Antibody variants against bacterial biotin carboxylase

The target, biotin carboxylase (possibly a single domain): MSETIQSDMGANVWKILVAPGDRVEEESTLMILEAMKMEIPILAEDAGTVVAVHVAEGDSVASGQPLVEFETA

The starting antibody Fv, numbered sequentially along each chain: VH: EVQLVQSGAEVKKPGESLKISCKGSGYSFIFRSHGWVRQMPGKGLEWMGIINPVFSVTRYSPSFQGQVTISADKSITTAYLQWSSLKASDTAMYYCARDISPGTGRGFKLWGQGTLVTVSS VL: DIVMTQTPLSSPVTLGQPASISCRSSQSVQDSYGNNQLSWLQQRPGQPPRLLIYEASNRKSGVPDRFSGSGAGTDFTLKISRVEAEDVGVYYCMQTLKDPWTFGGGTKVEIK

The two are predicted to dock like this:
Amino acid sequence: MSETIQSDMGANVWKILVAPGDRVEEESTLMILEAMKMEIPILAEDAGTVVAVHVAEGDSVASGQPLVEFETA
Amino acid sequence: EVQLVQSGAEVKKPGESLKISCKGSGYSFIFRSHGWVRQMPGKGLEWMGIINPVFSVTRYSPSFQGQVTISADKSITTAYLQWSSLKASDTAMYYCARDISPGTGRGFKLWGQGTLVTVSS
Amino acid sequence: DIVMTQTPLSSPVTLGQPASISCRSSQSVQDSYGNNQLSWLQQRPGQPPRLLIYEASNRKSGVPDRFSGSGAGTDFTLKISRVEAEDVGVYYCMQTLKDPWTFGGGTKVEIK
Repeated sequence: MSETIQSDMGANVWKILVAPGDRVEEESTLMILEAMKMEIPILAEDAGTVVAVHVAEGDSVASGQPLVEFETA
Repeated sequence: EVQLVQSGAEVKKPGESLKISCKGSGYSFIFRSHGWVRQMPGKGLEWMGIINPVFSVTRYSPSFQGQVTISADKSITTAYLQWSSLKASDTAMYYCARDISPGTGRGFKLWGQGTLVTVSS
Repeated sequence: DIVMTQTPLSSPVTLGQPASISCRSSQSVQDSYGNNQLSWLQQRPGQPPRLLIYEASNRKSGVPDRFSGSGAGTDFTLKISRVEAEDVGVYYCMQTLKDPWTFGGGTKVEIK
């Protein structure tokens, strides 16, 4: 089952901590965005596998912009 | 383990104040948006509003703006819905709910069990 | 406000037969990235709502594959391919593109 994780706000992509194929646990940090002088982690809802990463470090992203494609068991 | 647990049913009189709670556990509370939904007896669902705890930003439906207060206490991972003066028309089931995905705030994935509020003389 | 209109209001269905629920919005719920900000919820008798479908067609993990969502823009459909006894309840569509978030009026699915 595939899920697209999207940004909630305008932000800069500061760090990407996963790559396609990576297995992650529930609450794992997938990437960190920077907005309004704060680091905002993008967290896994469930354990699963990263299918795709749609952004690169240093990108500016807008509210609603796809970040990570994720498959849960 | 990941759950929202709401405070128990309330029986109140018109004019009384009330604050009901929704405790989130098993996830990173401060990075998730939490909202409240009203269901009047025998009726459908109504979005009341939503809070983003990290930024302390609260958005209300115009129908509820000024009628209730939505807040959160990050230290105890709890969201609140509060009335300063209840009306009989506030009799309803109230659900708290958490957003669909981290950082999106684009709907409700996880729902509490509901808090029945009965307001009668 | 985006008005969400569901049809039918009631859908009595023979066990094992399909059900189809329509949801229409007064304006597009598609965002600038092409994603439809439309969810389907199920509320079984006496229970809180639960998420079935998000972004019009994505089934939430753990939801049986007999549930499917389709549509775009303003016209959306939830289908249950073979209704089971546990599917009795009220189904709601919900848009989350614009505040206030709004629900359809609900569709009651029941076994006849």

All structures and binding effects here are predicted by computer rather than measured.

1. After heavy R32Y, does the antibody bind more or less avidly? Less avidly, the prediction suggests. In CDR-H1, heavy Arg32 forms salt bridges with target Glu27 and Glu45, which a neutral tyrosine cannot do, and the variant finds no reliable placement. The starting design remains the template, meaning the best design so far.

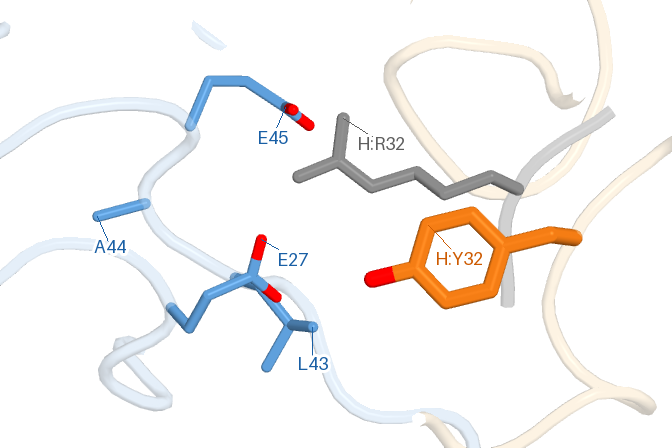
Heavy R32Y, with the old side chain gray, the new one orange, and target Glu27, Leu43, Ala44 and Glu45 blue. Each close-up shows one of several predicted models, with close polar atoms joined by dashes; the description keeps to bonds found in a majority of the models.

2. Do light D31Q and N58F leave the target bound more firmly than the template does? Yes, more firmly as modelled, and both are kept. In CDR-L2, light Asn58 only grazes target Met1 and Ser2, whereas phenylalanine rests against both and Glu3. Light position 31 stays at the fringe of target Gln6 and Gly64, and heavy Val54 leaves target Met38. The ring's packing may explain the gain, but neither mutation is tested alone.

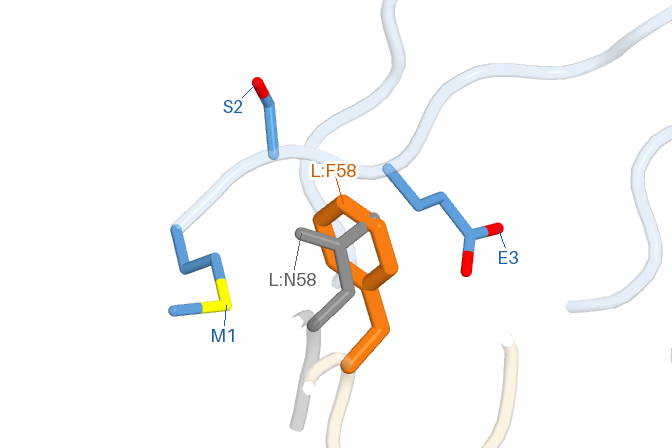
Light N58F beside target Met1, Ser2 and Glu3.

3. Suppose heavy R32N and light F58Y were introduced. What would happen to binding? It is predicted to weaken greatly. Asparagine removes the charge that heavy Arg32 offers target Glu27 and Glu45, while tyrosine adds a hydroxyl to the ring lying on the target's first residues. No dependable complex emerges. The earlier loss at heavy Arg32 makes that mutation a suspect, though either could contribute.

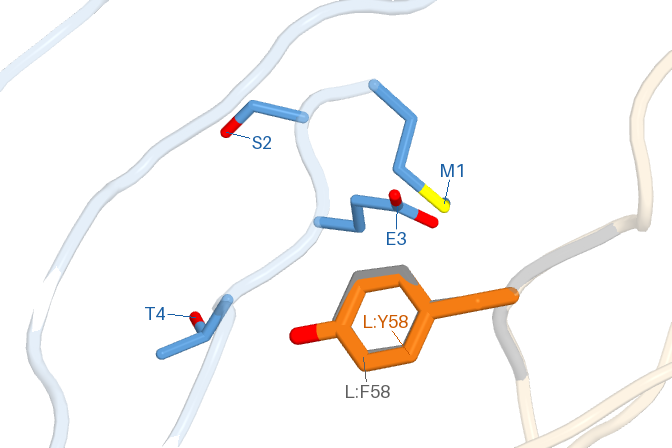
Light F58Y, laid onto the earlier design's pose, with target Met1, Ser2, Glu3 and Thr4.

4. Is the variant with heavy T104S and light F58N worse at binding than the template? Yes, it is predicted to be worse. In CDR-H3, heavy Thr104 leans on target Asp8, which the smaller serine scarcely reaches. Light Asn58 gives up the ring's packing on target Met1 through Glu3. Either loss may matter, even though heavy Val54 regains target Met38.

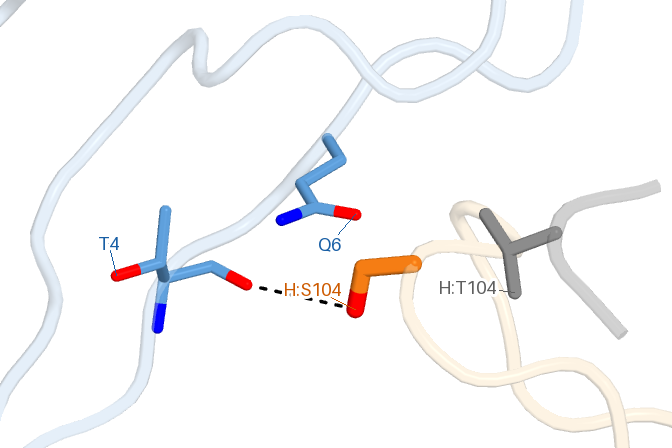
Heavy T104S near target Thr4 and Gln6, with the old binder laid onto the new pose.

5. Could you say whether the antibody attaches better after heavy F31Y? No, it is expected to attach about as before, so the template stands. Both rings lie against target Pro41, and tyrosine also reaches Leu43 without evident benefit. This CDR-H1 site seems to tolerate a hydroxyl.

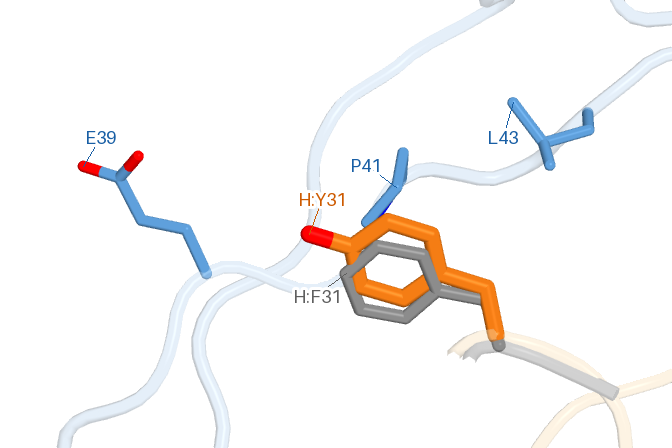
Heavy F31Y beside target Glu39, Pro41 and Leu43.

6. In what direction, if any, would heavy P102L move binding? Sharply upward in the prediction, and the mutation joins the template. Proline in CDR-H3 only skims target Asp8. Leucine packs against target Asp8 and Met9 and makes a backbone hydrogen bond to Asp8. Heavy Ser101 and Thr104 also gain hydrogen bonds to that aspartate, and heavy Arg106 settles on target Gln6, although light Tyr33 loses its bond to target Gln65. Replacing proline frees a backbone NH and may let the whole loop fit more closely.

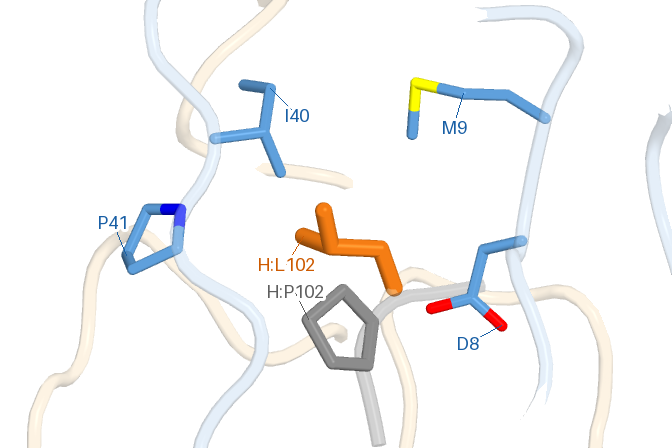
Heavy P102L among target Asp8, Met9, Ile40 and Pro41.

7. After light N35F, is the target bound more or less avidly? More avidly, by the computation, and this mutation is kept too. In CDR-L1, asparagine's hydrogen bond to target Gln6 gives way to packing across Thr4, Gln6 and Pro66. Light Glu55 now hydrogen-bonds to target Gln6, and light Arg59 meets target Met1. The ring probably covers more surface while the glutamate takes over the polar role.

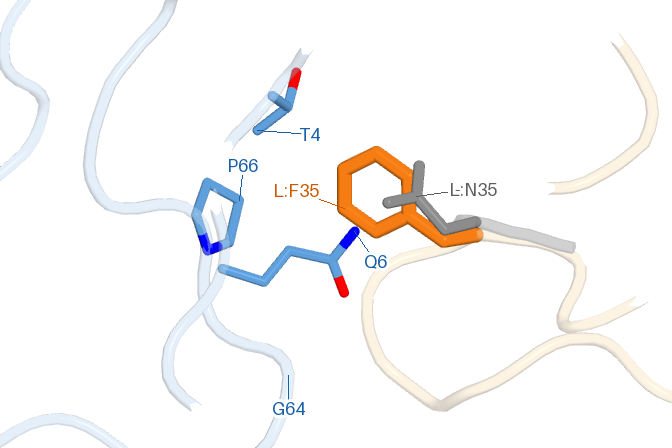
Light N35F beside target Thr4, Gln6, Gly64 and Pro66.

8. I'm curious: do heavy K109N and light F58H leave the target held more firmly? No, less firmly as modelled. Heavy Lys109 in CDR-H3 forms salt bridges with target Glu45 and Asp46, while asparagine offers just a hydrogen bond to Glu45. Histidine loosens light position 58's contact with target Met1 and Ser2. Heavy Ser28 and Ser101 also lose hydrogen bonds. Lost charge and lost packing are both plausible causes.

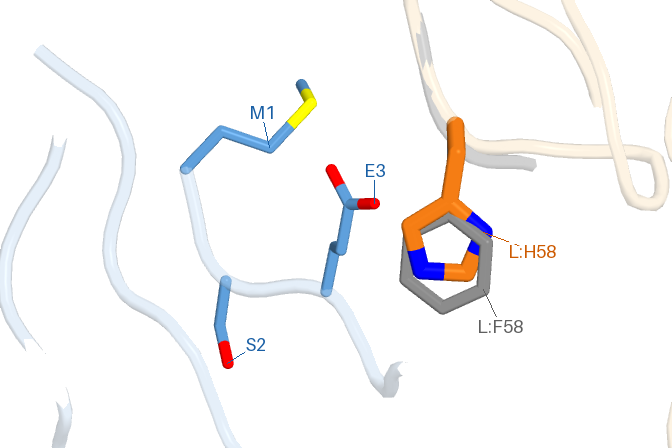
Light F58H beside target Met1, Ser2 and Glu3.

9. Suppose light Y33D were introduced. How would binding respond? It is expected to fall steeply, with no convincing bound arrangement. Light Tyr33 in CDR-L1 covers target Gly64, Gln65 and Pro66 and, in the current template, hydrogen-bonds to Gln65. Aspartate is probably too short to cover this loop, and its charge may suit an acidic target poorly.

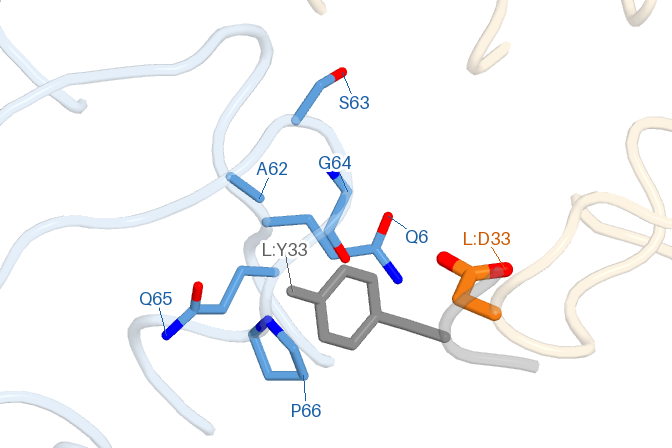
Light Y33D with target Gln6 and the loop from Ala62 to Pro66.

10. Is the heavy G26N variant worse at binding than the template? No, it is predicted to be equivalent, and it is not adopted. The CDR-H1 glycine merely brushes target Glu27, and asparagine finds no lasting partner. Heavy Arg106 loses its salt bridge to target Glu3 at no apparent cost.

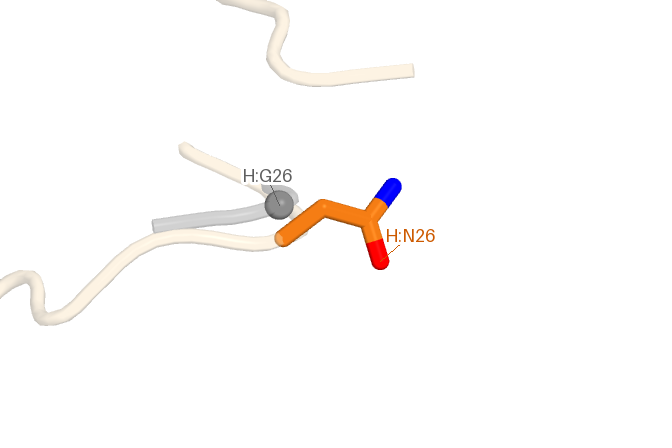
Heavy G26N, with no target residue close enough to draw.

11. Does the antibody attach better after light R59H? No, computed binding is about as before, and arginine stays. It lies against target Met1, which histidine hardly reaches, so this CDR-L2 contact seems to contribute little.

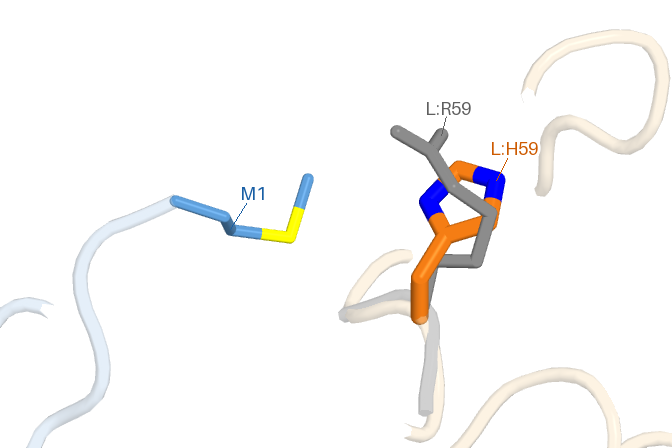
Light R59H beside target Met1.

12. Which way, if any, would heavy F31M move binding? Downward, in the prediction. Phenylalanine sits on target Ile40 and Pro41, whereas methionine shifts to Pro41 and Leu43. Heavy Ser28, Arg32 and Phe55 lose contacts with target Glu27, Leu43 and Ile40, respectively. Since tyrosine is tolerated, a flat ring may organize this patch better than a flexible chain.

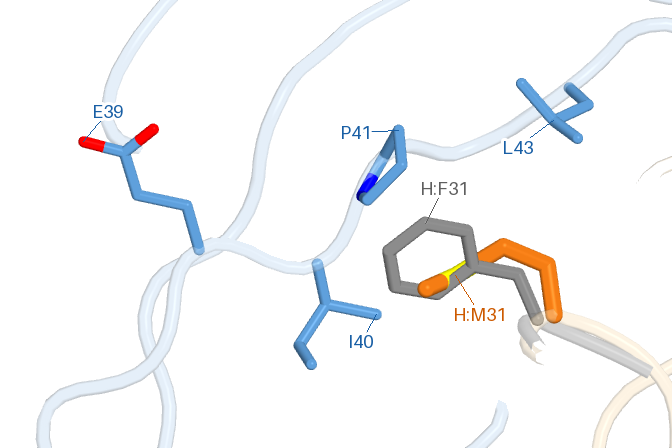
Heavy F31M among target Glu39, Ile40, Pro41 and Leu43.

13. After heavy R98H, does the antibody bind more or less avidly? Less avidly, as computed. This CDR-H3 arginine forms a salt bridge with target Glu45, while the shorter, mostly neutral histidine makes no stable contact. Heavy Lys109 also loses its bridge to target Asp46, suggesting that these basic residues work together.

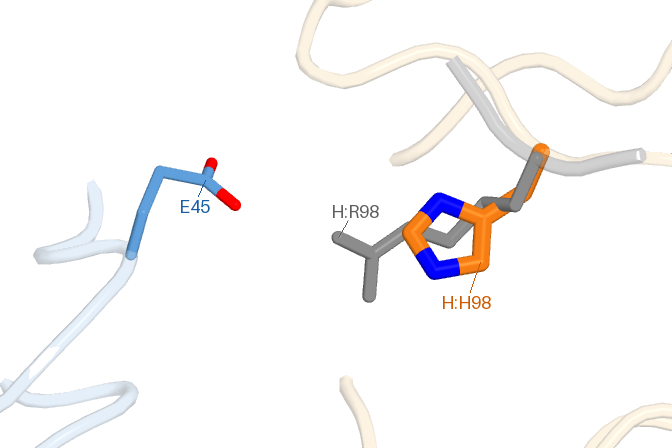
Heavy R98H beside target Glu45.

14. Does light Q31L leave the target bound more firmly than the template does? No, less firmly as modelled. In this template, light Gln31 in CDR-L1 hydrogen-bonds to target Gln6 and the backbone of Gly64. Leucine's side chain can make neither bond and only grazes Gln6, so it may be a poor match for this polar spot.

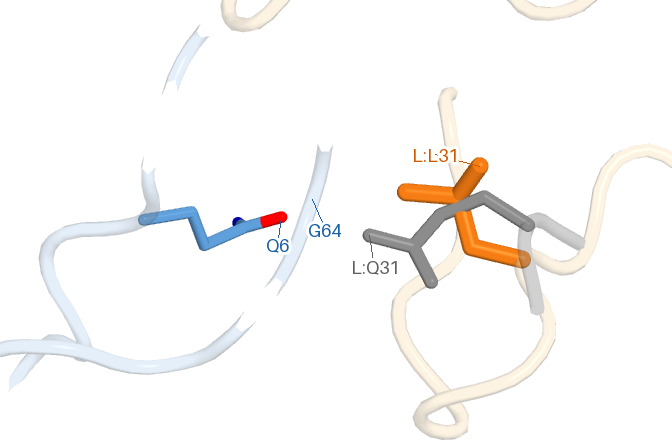
Light Q31L beside target Gln6 and Gly64.

15. Suppose heavy R106N were introduced. What would become of binding? It is predicted to weaken. From CDR-H3, arginine pairs with target Glu3, hydrogen-bonds to the Thr4 backbone and lies along Gln6. Asparagine keeps only a faint touch on Gln6. Heavy Thr104 also loses its bond to target Asp8, and light Arg59 leaves target Met1. Reach may matter more than charge, since the heavy G26N variant loses the same salt bridge harmlessly.

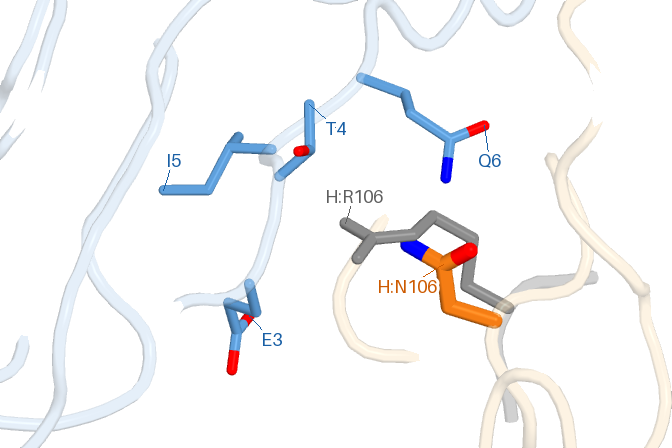
Heavy R106N along target Glu3, Thr4, Ile5 and Gln6.

16. Is the light Q31E variant worse at binding than the template? No, it is computed to be equivalent, and glutamine stays. Like leucine, glutamate loses the hydrogen bonds to target Gln6 and Gly64, and heavy Arg106 and light Glu55 lose polar contacts too. The contacts do not explain why it fares better than leucine, though polarity itself may help.

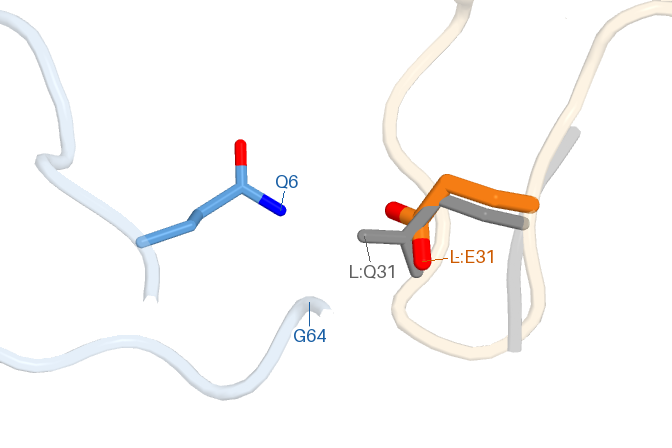
Light Q31E beside target Gln6 and Gly64.

17. Could you say whether the antibody attaches better after light S57Y? No, predicted attachment is about as before, so serine stays. Both residues only skim target Met1, and the extra bulk in CDR-L2 apparently finds nothing to rest on.

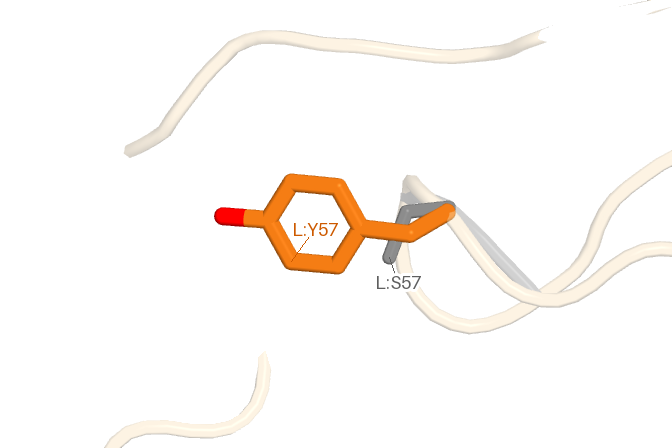
Light S57Y, with no target residue close enough to draw.

The best design overall is variant 7, which carries heavy P102L and light D31Q, N35F and N58F and is predicted to bind far better than the start.

Its sequence: VH: EVQLVQSGAEVKKPGESLKISCKGSGYSFIFRSHGWVRQMPGKGLEWMGIINPVFSVTRYSPSFQGQVTISADKSITTAYLQWSSLKASDTAMYYCARDISLGTGRGFKLWGQGTLVTVSS VL: DIVMTQTPLSSPVTLGQPASISCRSSQSVQQSYGFNQLSWLQQRPGQPPRLLIYEASFRKSGVPDRFSGSGAGTDFTLKISRVEAEDVGVYYCMQTLKDPWTFGGGTKVEIK

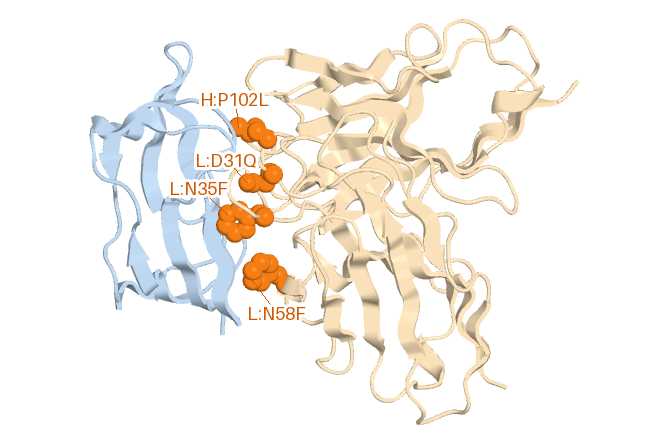
The final complex, with the target pale blue, the antibody pale orange and side chains that differ from the start as orange spheres.

What does this target want from a binder? The predictions favor long, positive side chains facing its acidic loops at Glu27, Glu45 and Asp46: heavy Arg32, Arg98 and probably Lys109. Heavy Arg106 supplies similar reach along the target strand from Glu3 to Gln6.

They also favor leucine over proline at heavy 102, against target Asp8 and Met9, and a polar residue such as glutamine or glutamate at light 31. Aromatic rings suit heavy 31 over target Pro41, light 33 and 35 around target Pro66, and probably light 58 at the target's N-terminus, though that position is never changed alone.

The changes to avoid are those that shorten and neutralize these basic residues, trade the rings for small or flexible side chains, or put leucine at light 31. The mutations tried at the edges, at heavy 26 and light 57 and 59, make little predicted difference.